# Mutating a nanobody against a Sphingomonas MoaD/ThiS family protein

Target, a MoaD/ThiS family protein from Sphingomonas: MKVRSYGKLADLLGQERIVHLQAPCTVAELRACLAAECPEAAQPLASRRVLACVGDLVVPDNHVVAPGETVEFLAPVSGG

Starting nanobody, numbered sequentially along the chain: QVQLQESGGGLVQAGGSLRLSCAASGSISSILANGWYRQAPGKQRELLASILLGAYIRYADSVKDRFTISRDNAKNTVYLQINSLKPEDTAVYYCNSVILDEDDDLKFYWGQGTQVTVSS

Structure prediction before any mutation:
Amino acid sequence: MKVRSYGKLADLLGQERIVHLQAPCTVAELRACLAAECPEAAQPLASRRVLACVGDLVVPDNHVVAPGETVEFLAPVSGG
Amino acid sequence: QVQLQESGGGLVQAGGSLRLSCAASGSISSILANGWYRQAPGKQRELLASILLGAYIRYADSVKDRFTISRDNAKNTVYLQINSLKPEDTAVYYCNSVILDEDDDLKFYWGQGTQVTVSS
């Protein structure tokens, strides 16, 4: 499964990453898998200000990701 | 509870412009994302434009040269300026907001829609 990360989260996960989690899966499951692979990203990944997008749509954590879809995680871009 | 109310739709001639508004009211802690969608009869709902986290602005390719999304944070209102309108832009236009409520829960809200009709 392909994951793209933006903002400060990209510094931790890279801008693009392949995660070996089979779709269908929920966004919540994907956040947990990423946090297990990169513990430094666990706290940002749990933040309510890190949005998940599929096909440019913001989706909730219970959204089911279909096979072949890319998930984007957007973190705030403000300096700091 | 949060409510979204779209306004600014109506009948307009081809080539014309409208400014759609989406006002958010109720118990709002912060608005994290705003989007504009449309749905024509017999078609699937289409994302047109979004502002995410106040910084990520995105447009569908079909509208990116004609539509502009903007936001007035003081009024909790998001706008969609729709220019150079064509008959194929005829649809019900919906706004969507992703909001942190007072309990710090992330909530998704939709407005009821505003009709845009473009005549030739």
């Amino acid at each position: 499964m392909k994951v793209r990360s933006y903002g400060k989260l990209a510094d931790l996960l890279g801008q693009e990453r392949i995660v070996h989690l089979q779709a269908p899966c929920t966004v919540a499951e994907l956040r947990a898998c990423l946090a297990a692979e990169c513990p430094e990203a666990a706290q940002p990944l749990a933040s309510r200000r890190v949005l998940a997008c599929v096909g440019d749509l913001v989706v909730p954590d219970n959204h089911v990701v279909a096979p072949g879809e890319t998930v984007e995680f957007l973190a705030p871009v403000s300096g700091g | 509870q949060v409510q979204l109310q779209e306004s600014g739709g109506g009948l307009v001639q081809a080539g014309g412009s409208l400014r759609l508004s989406c006002a958010a009211s109720g118990s709002i802690s912060s608005i994290l994302a705003n989007g504009w969608y449309r749905q024509a009869p017999g078609k699937q709902r289409e994302l047109l434009a979004s502002i995410l986290l106040g910084a990520y602005i995105r447009y569908a390719d079909s509208v990116k040269d004609r539509f502009t999304i903007s936001r007035d944070n003081a009024k909790n209102t998001v706008y969609l300026q729709i220019n150079s309108l064509k008959p194929e832009d005829t649809a019900v236009y919906y706004c969507n907001s992703v909001i942190l409520d007072e309990d710090d829960d992330l909530k998704f809200y939709w407005g009821q829609g505003t009709q845009v009709t473009v005549s030739s």

All structures here were computed, and all binding outcomes are predictions drawn from those models rather than measurements.

## Step 1: Ala33Leu

Our calculations indicated that Ala33Leu, in CDR1, strongly disfavored complex formation. The alanine had only grazed target Leu51 and Val58, and with leucine the binder could not be placed reliably. There may have been too little room for a larger side chain. The starting design remained the current lead.

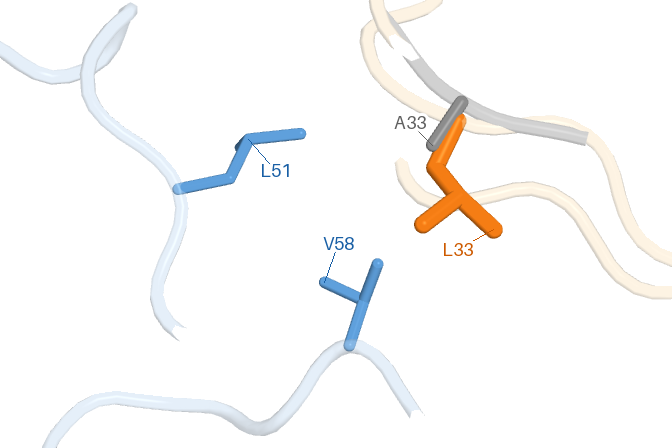
Ala33Leu overlaid on the earlier pose near target Leu51 and Val58, with the old side chain gray, the new one orange and target residues blue. Each close-up shows one of several predicted models, with close polar atoms joined by dashes; a bond that most other predictions lack is treated as absent in the text.

## Step 2: Tyr56Asn

After Tyr56Asn, in CDR2, the modeled interface was much less stable. The tyrosine had packed against target Tyr6, Leu74 and Val77 and hydrogen-bonded to the backbone of Gly7 and Ala75. Asparagine, which gave no dependable pose, is polar but probably lacked the necessary reach and surface.

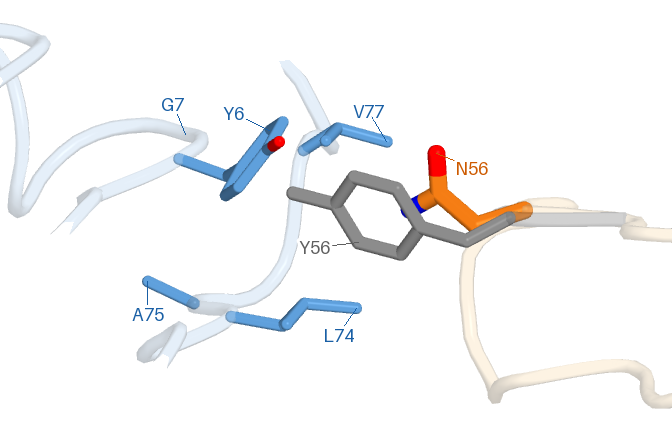
Tyr56Asn overlaid on the earlier pose, with target Tyr6, Gly7, Leu74, Ala75 and Val77.

## Step 3: Ala55Lys

Ala55Lys, also in CDR2: a far worse binder, by prediction. Alanine had lightly brushed target Val77, and the lysine variant found no convincing orientation. A long, charged side chain may have been unsuited to this nonpolar neighbor.

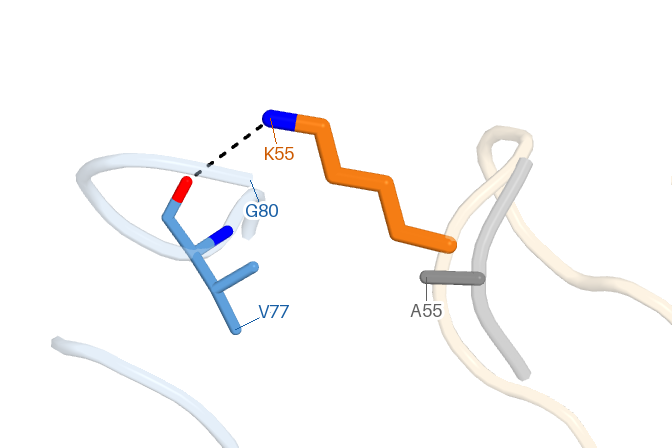
Ala55Lys beside target Val77 and Gly80.

## Step 4: Leu32Ile

In the CDR1 variant Leu32Ile, the binder's predicted hold on the target was much weaker. Leucine had rested against target Arg49 and Leu51, whereas isoleucine left the placement uncertain. The two are equally large and similarly hydrophobic, so branching closer to the backbone was a possible cause.

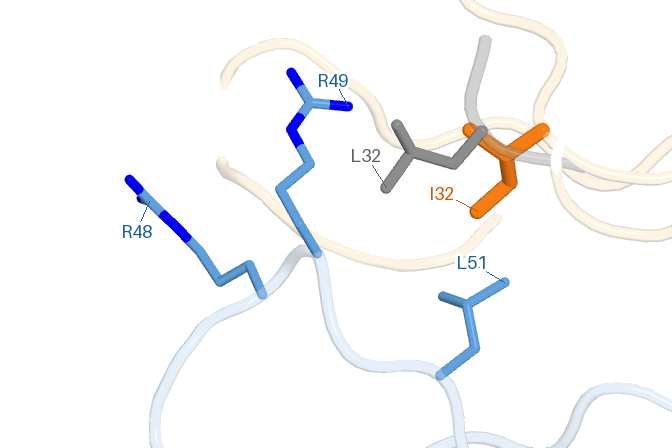
Leu32Ile with target Arg48, Arg49 and Leu51.

## Step 5: Phe108Met

With Phe108Met swapped into CDR3, the nanobody ended up a weaker predicted binder. The phenyl ring had covered target Val58, Val59 and Pro60, while methionine only skimmed Val58. This nonpolar loop seemed to prefer a broad ring to a slender, flexible chain.

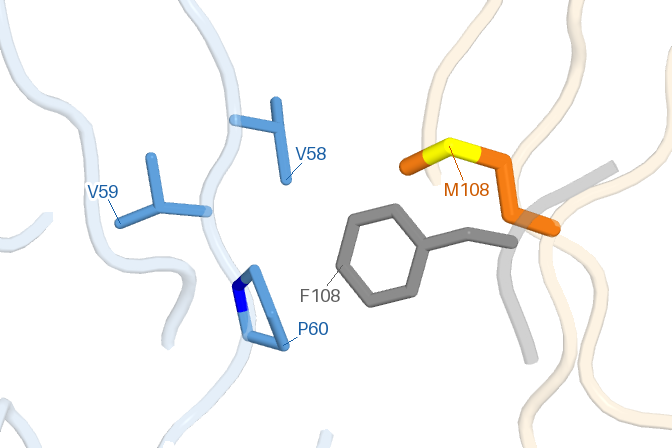
Phe108Met with target Val58, Val59 and Pro60.

## Step 6: Leu53Ile

The CDR2 variant Leu53Ile was expected to bind far more weakly than the current lead. Leucine had nestled among target Leu51, Leu74, Ala75 and Pro76. Isoleucine yielded no trustworthy pose, suggesting that hydrophobicity alone was not enough here.

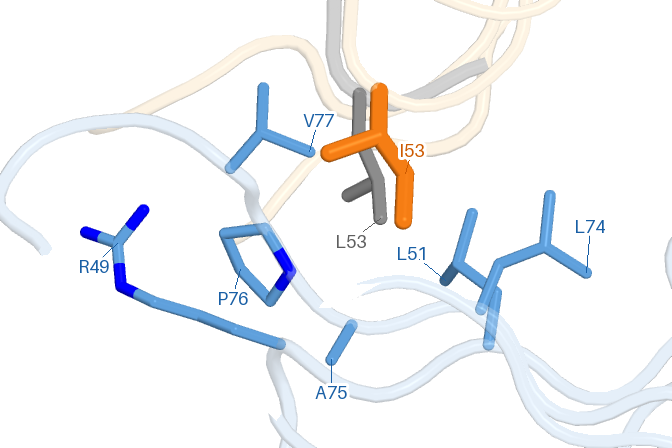
Leu53Ile among target Leu51, Leu74, Ala75 and Pro76.

## Step 7: Leu106Tyr

The calculations indicated that Leu106Tyr, in CDR3, favored complex formation. Leucine had hardly reached target Arg48. Tyrosine hydrogen-bonded to that residue's backbone and packed against Arg48, Leu51 and Pro60. These gains apparently outweighed the loss of a hydrogen bond between binder Ser30 and target Arg49. This variant became the current lead.

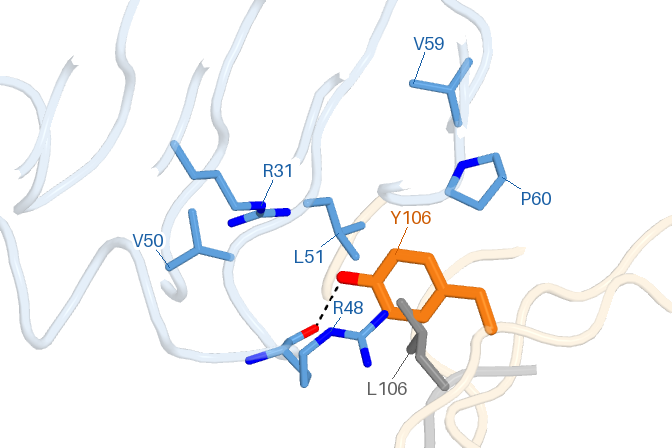
Leu106Tyr with target Arg48, Leu51, Pro60 and their neighbors.

## Step 8: Leu53Ile with Tyr106 in place

When Leu53Ile was tried on the current lead, the predicted interface was again much less stable. This time isoleucine had a defined position, against the same target residues as leucine: Leu51, Leu74, Ala75 and Pro76. The contacts therefore did not explain the loss, though branching next to the backbone may have strained the fit.

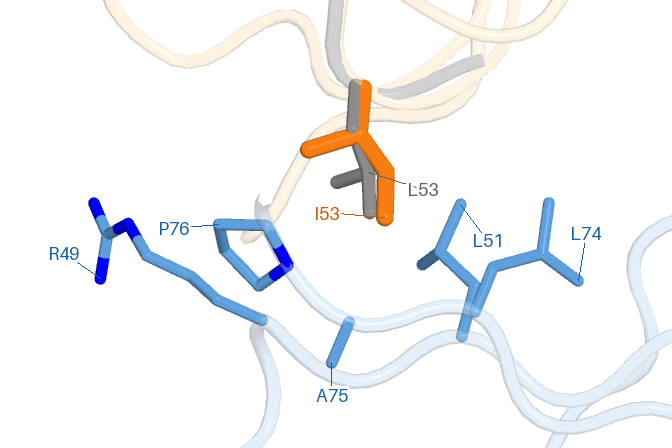
Leu53Ile with target Arg49, Leu51, Leu74, Ala75 and Pro76.

## Step 9: Tyr56Leu

Tyr56Leu: a much poorer binder in the model. No reliable pose emerged. Leucine kept hydrophobic character for target Tyr6, Leu74 and Val77, but had neither a ring nor a hydroxyl to reach the backbone of Gly7 and Ala75. Together with the asparagine result, this suggested that the site needed tyrosine's combination of features.

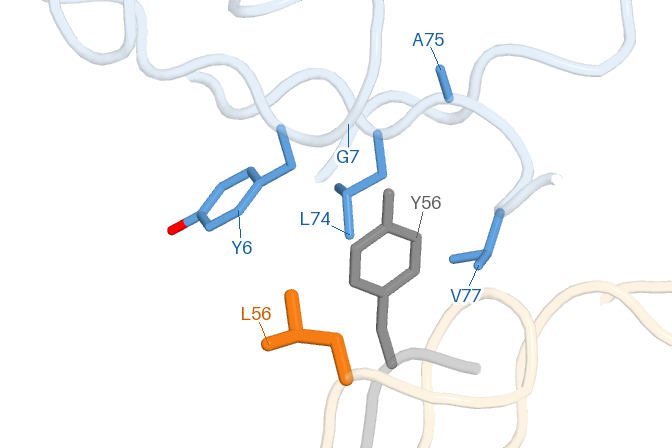
Tyr56Leu with target Tyr6, Gly7, Leu74, Ala75 and Val77.

## Step 10: Tyr106Phe

In the Tyr106Phe variant, the computed hold on the target was far weaker. Removing only the hydroxyl eliminated the hydrogen bond to the target's Arg48 backbone. The ring still lay against Arg48 but no longer packed on Leu51 or Pro60, so the hydrogen bond may also have helped to position it.

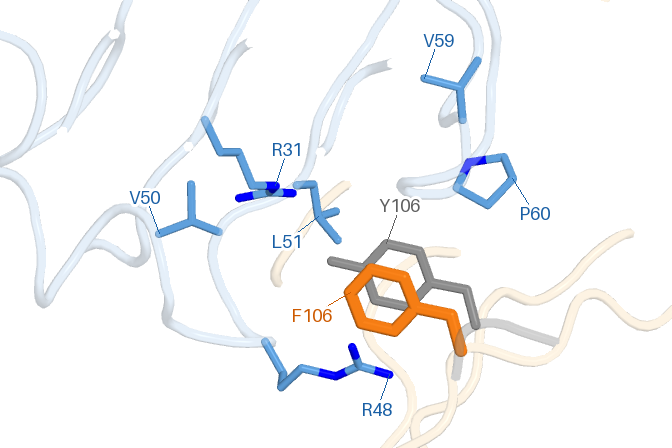
Tyr106Phe near target Arg48, Leu51 and Pro60.

## Step 11: Tyr106His

With Tyr106His swapped in, the nanobody was predicted to bind about as well as the current lead. Histidine kept the backbone hydrogen bond and the packing at target Arg48 but gave up Leu51 and Pro60. Binder Ser30 regained its hydrogen bond to target Arg49, perhaps compensating. A ring able to donate a hydrogen bond seemed to be what mattered. Tyr106 was retained.

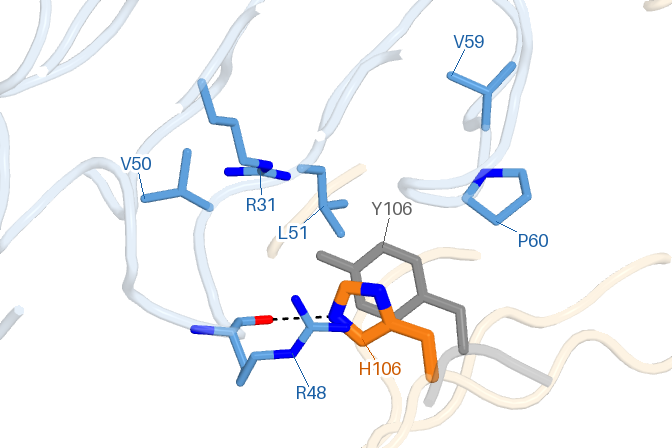
Tyr106His near target Arg48, Leu51 and Pro60.

## Step 12: Tyr56Ala

The Tyr56Ala variant was expected to bind much more weakly than the current lead. It had no credible pose. A methyl group presumably could replace neither the ring's packing on target Tyr6, Leu74 and Val77 nor the hydrogen bonding to the Gly7 and Ala75 backbone.

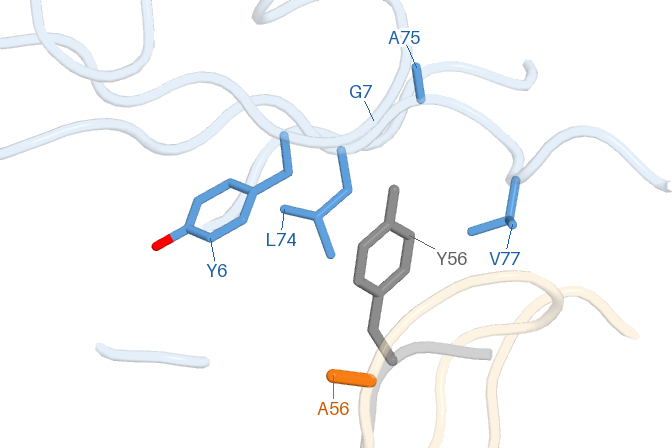
Tyr56Ala overlaid on the earlier pose, with target Tyr6, Gly7, Leu74, Ala75 and Val77.

## Step 13: Leu53Asn

Our calculations indicated that Leu53Asn disfavored complex formation. Asparagine kept the packing on target Leu51 and Pro76, lost it on Leu74 and Ala75, and formed hydrogen bonds to the backbone of Arg49 and Leu74. These apparently did not repay the lost nonpolar contact. The penalty was milder than with isoleucine, possibly because asparagine branches at the same carbon as leucine.

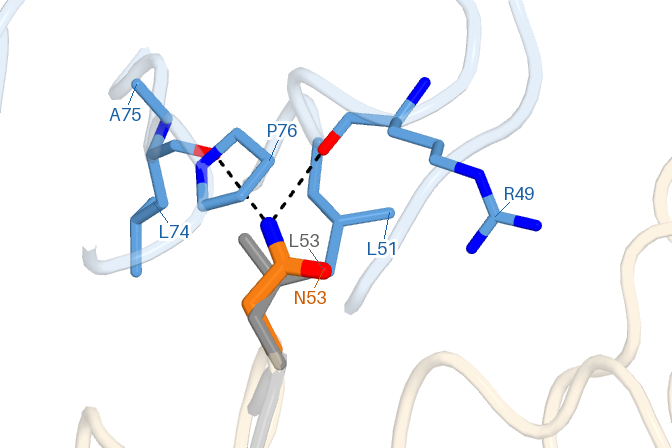
Leu53Asn with target Arg49, Leu51, Leu74, Ala75 and Pro76.

## Step 14: Leu100Met

After Leu100Met, in CDR3, the modeled interface was less stable. Both side chains lay against target Arg48, so the contacts offered no explanation. Methionine's greater flexibility might have made it costlier to hold in place.

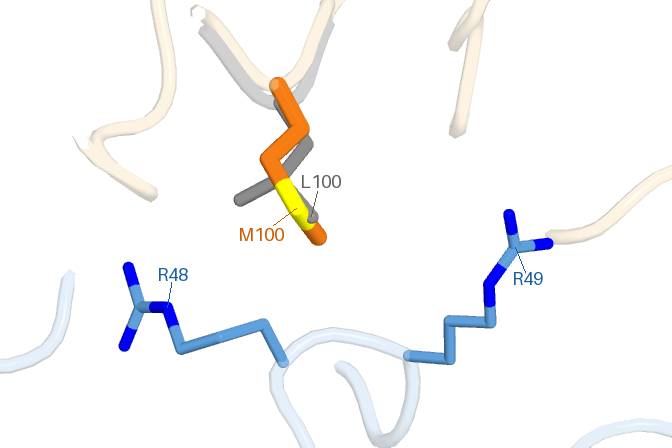
Leu100Met beside target Arg48 and Arg49.

## Step 15: Ala33Phe

Ala33Phe: a far worse predicted binder. The ring packed on target Leu51 and Val58, which alanine had scarcely met, and other contacts shifted. Binder Tyr37 gained a hydrogen bond to the target's Asp56 backbone, while binder Leu52 and Tyr56 picked up target Leu51 and Pro76, respectively. However, binder Leu47 lost target Leu57, and binder Leu53 lost target Leu51 and Leu74. As with leucine at position 33, extra bulk probably disturbed the surrounding fit.

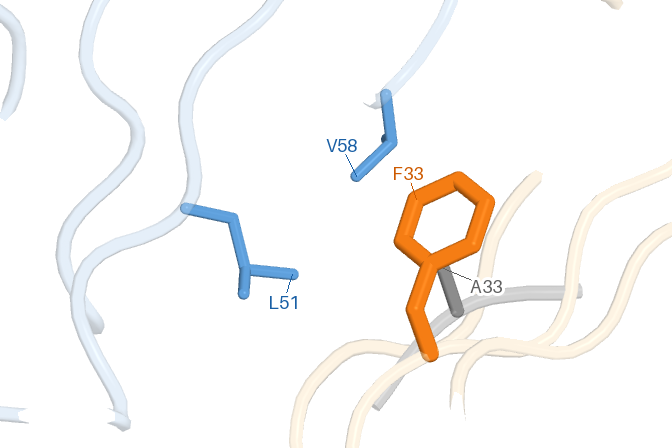
Ala33Phe with target Leu51 and Val58.

## Step 16: Arg58Val

In the CDR2 variant Arg58Val, the binder's predicted hold was much weaker. Arginine had formed salt bridges with target Asp56 and Glu72. Valine, short and uncharged, could not pair with these carboxylates, which likely explained why the model settled on no clear pose.

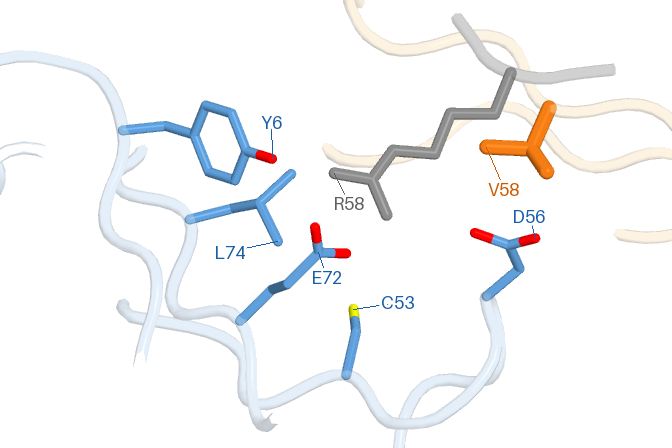
Arg58Val near target Asp56, Glu72 and their neighbors.

## Step 17: Tyr106Asp

With Tyr106Asp swapped in, the nanobody became a weaker binder in the calculations. Aspartate made only glancing contact with target Arg48, despite their opposite charges, and tyrosine's hydrogen bond and packing were gone. A new backbone hydrogen bond from binder Asp101 to target Arg48 evidently did not make up for them. Charge seemed a poor substitute for a hydrogen-bonding ring.

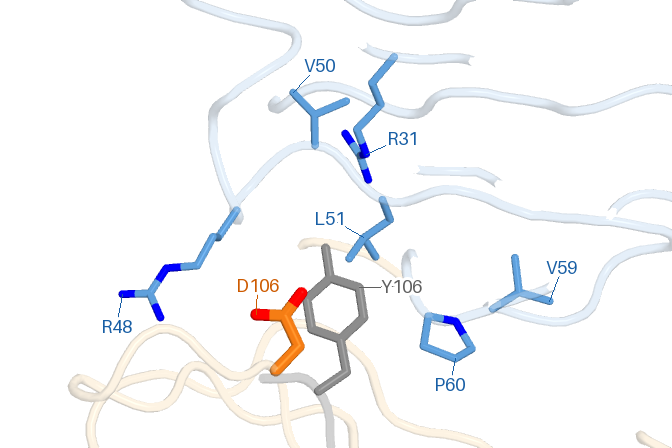
Tyr106Asp near target Arg48, Leu51 and Pro60.

## Step 18: Phe108Trp

The Phe108Trp variant was expected to bind far more tightly than the current lead. Tryptophan packed on target Val58 and Pro60, just as phenylalanine had in that design, so no new partner accounted for the gain. The larger indole may have covered them more fully, consistent with the loss seen for slender methionine. This variant, carrying Tyr106 and Trp108, became the current lead.

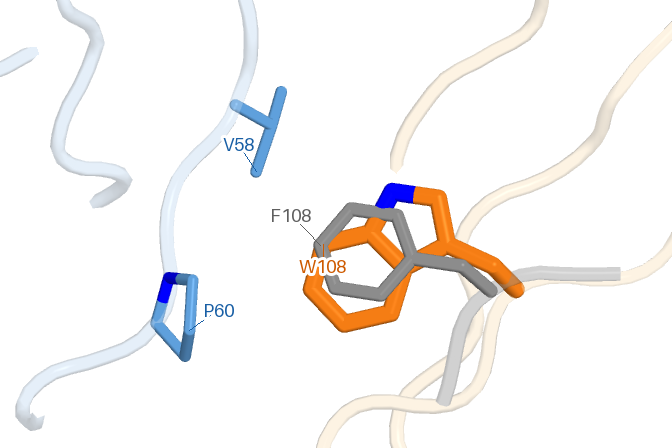
Phe108Trp with target Val58 and Pro60.

## Step 19: Arg58Leu

The calculations indicated that Arg58Leu strongly disfavored complex formation. The salt bridges to target Asp56 and Glu72 disappeared, and leucine made no persistent contact with the target. As with valine, a hydrophobic side chain appeared to offer this acidic patch little. The current lead was kept.

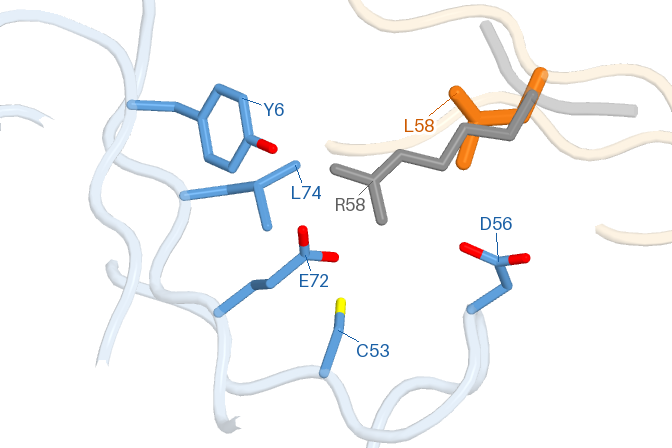
Arg58Leu near target Asp56, Glu72 and their neighbors.

## The final design

The best design combined Leu106Tyr and Phe108Trp. It was predicted to bind far better than the starting nanobody, and its interface was modeled with confidence.

Final sequence: QVQLQESGGGLVQAGGSLRLSCAASGSISSILANGWYRQAPGKQRELLASILLGAYIRYADSVKDRFTISRDNAKNTVYLQINSLKPEDTAVYYCNSVILDEDDDYKWYWGQGTQVTVSS

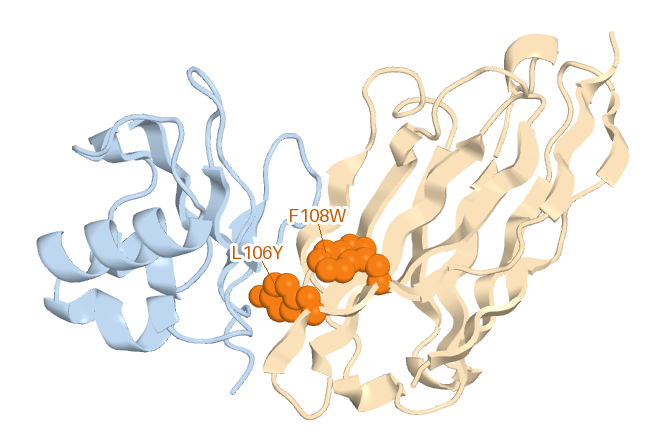
The final complex, with the target pale blue, the binder pale orange and the side chains that differ from the start shown as orange spheres.

## What this target wants from a binder

In CDR2, the predictions favored tyrosine at position 56, packing on target Tyr6, Leu74 and Val77 while hydrogen-bonding to the target backbone. They favored leucine at 53 for the nonpolar patch of target Leu51, Leu74, Ala75 and Pro76, and arginine at 58 to pair with target Asp56 and Glu72.

In CDR3, they favored a hydrogen-bond-donating ring, tyrosine or histidine, at 106 for the backbone of target Arg48. Position 108 did best with a large aromatic, tryptophan, over target Val58 and Pro60. Leucine was preferred at 100, against target Arg48, and at CDR1 position 32, against target Arg49 and Leu51. Binder Tyr37, Leu47, Leu52 and Asp104 also contacted the target but were never varied.

The models argued against bulk at binder position 33, lysine at 55, smaller side chains at 56 and hydrophobic replacements at 58. Even conservative changes were disfavored: isoleucine at 32 or 53, methionine at 100 or 108, and phenylalanine at 106. Overall, the predictions favored preserving the CDR1 and CDR2 side chains and placing suitable aromatic rings in CDR3.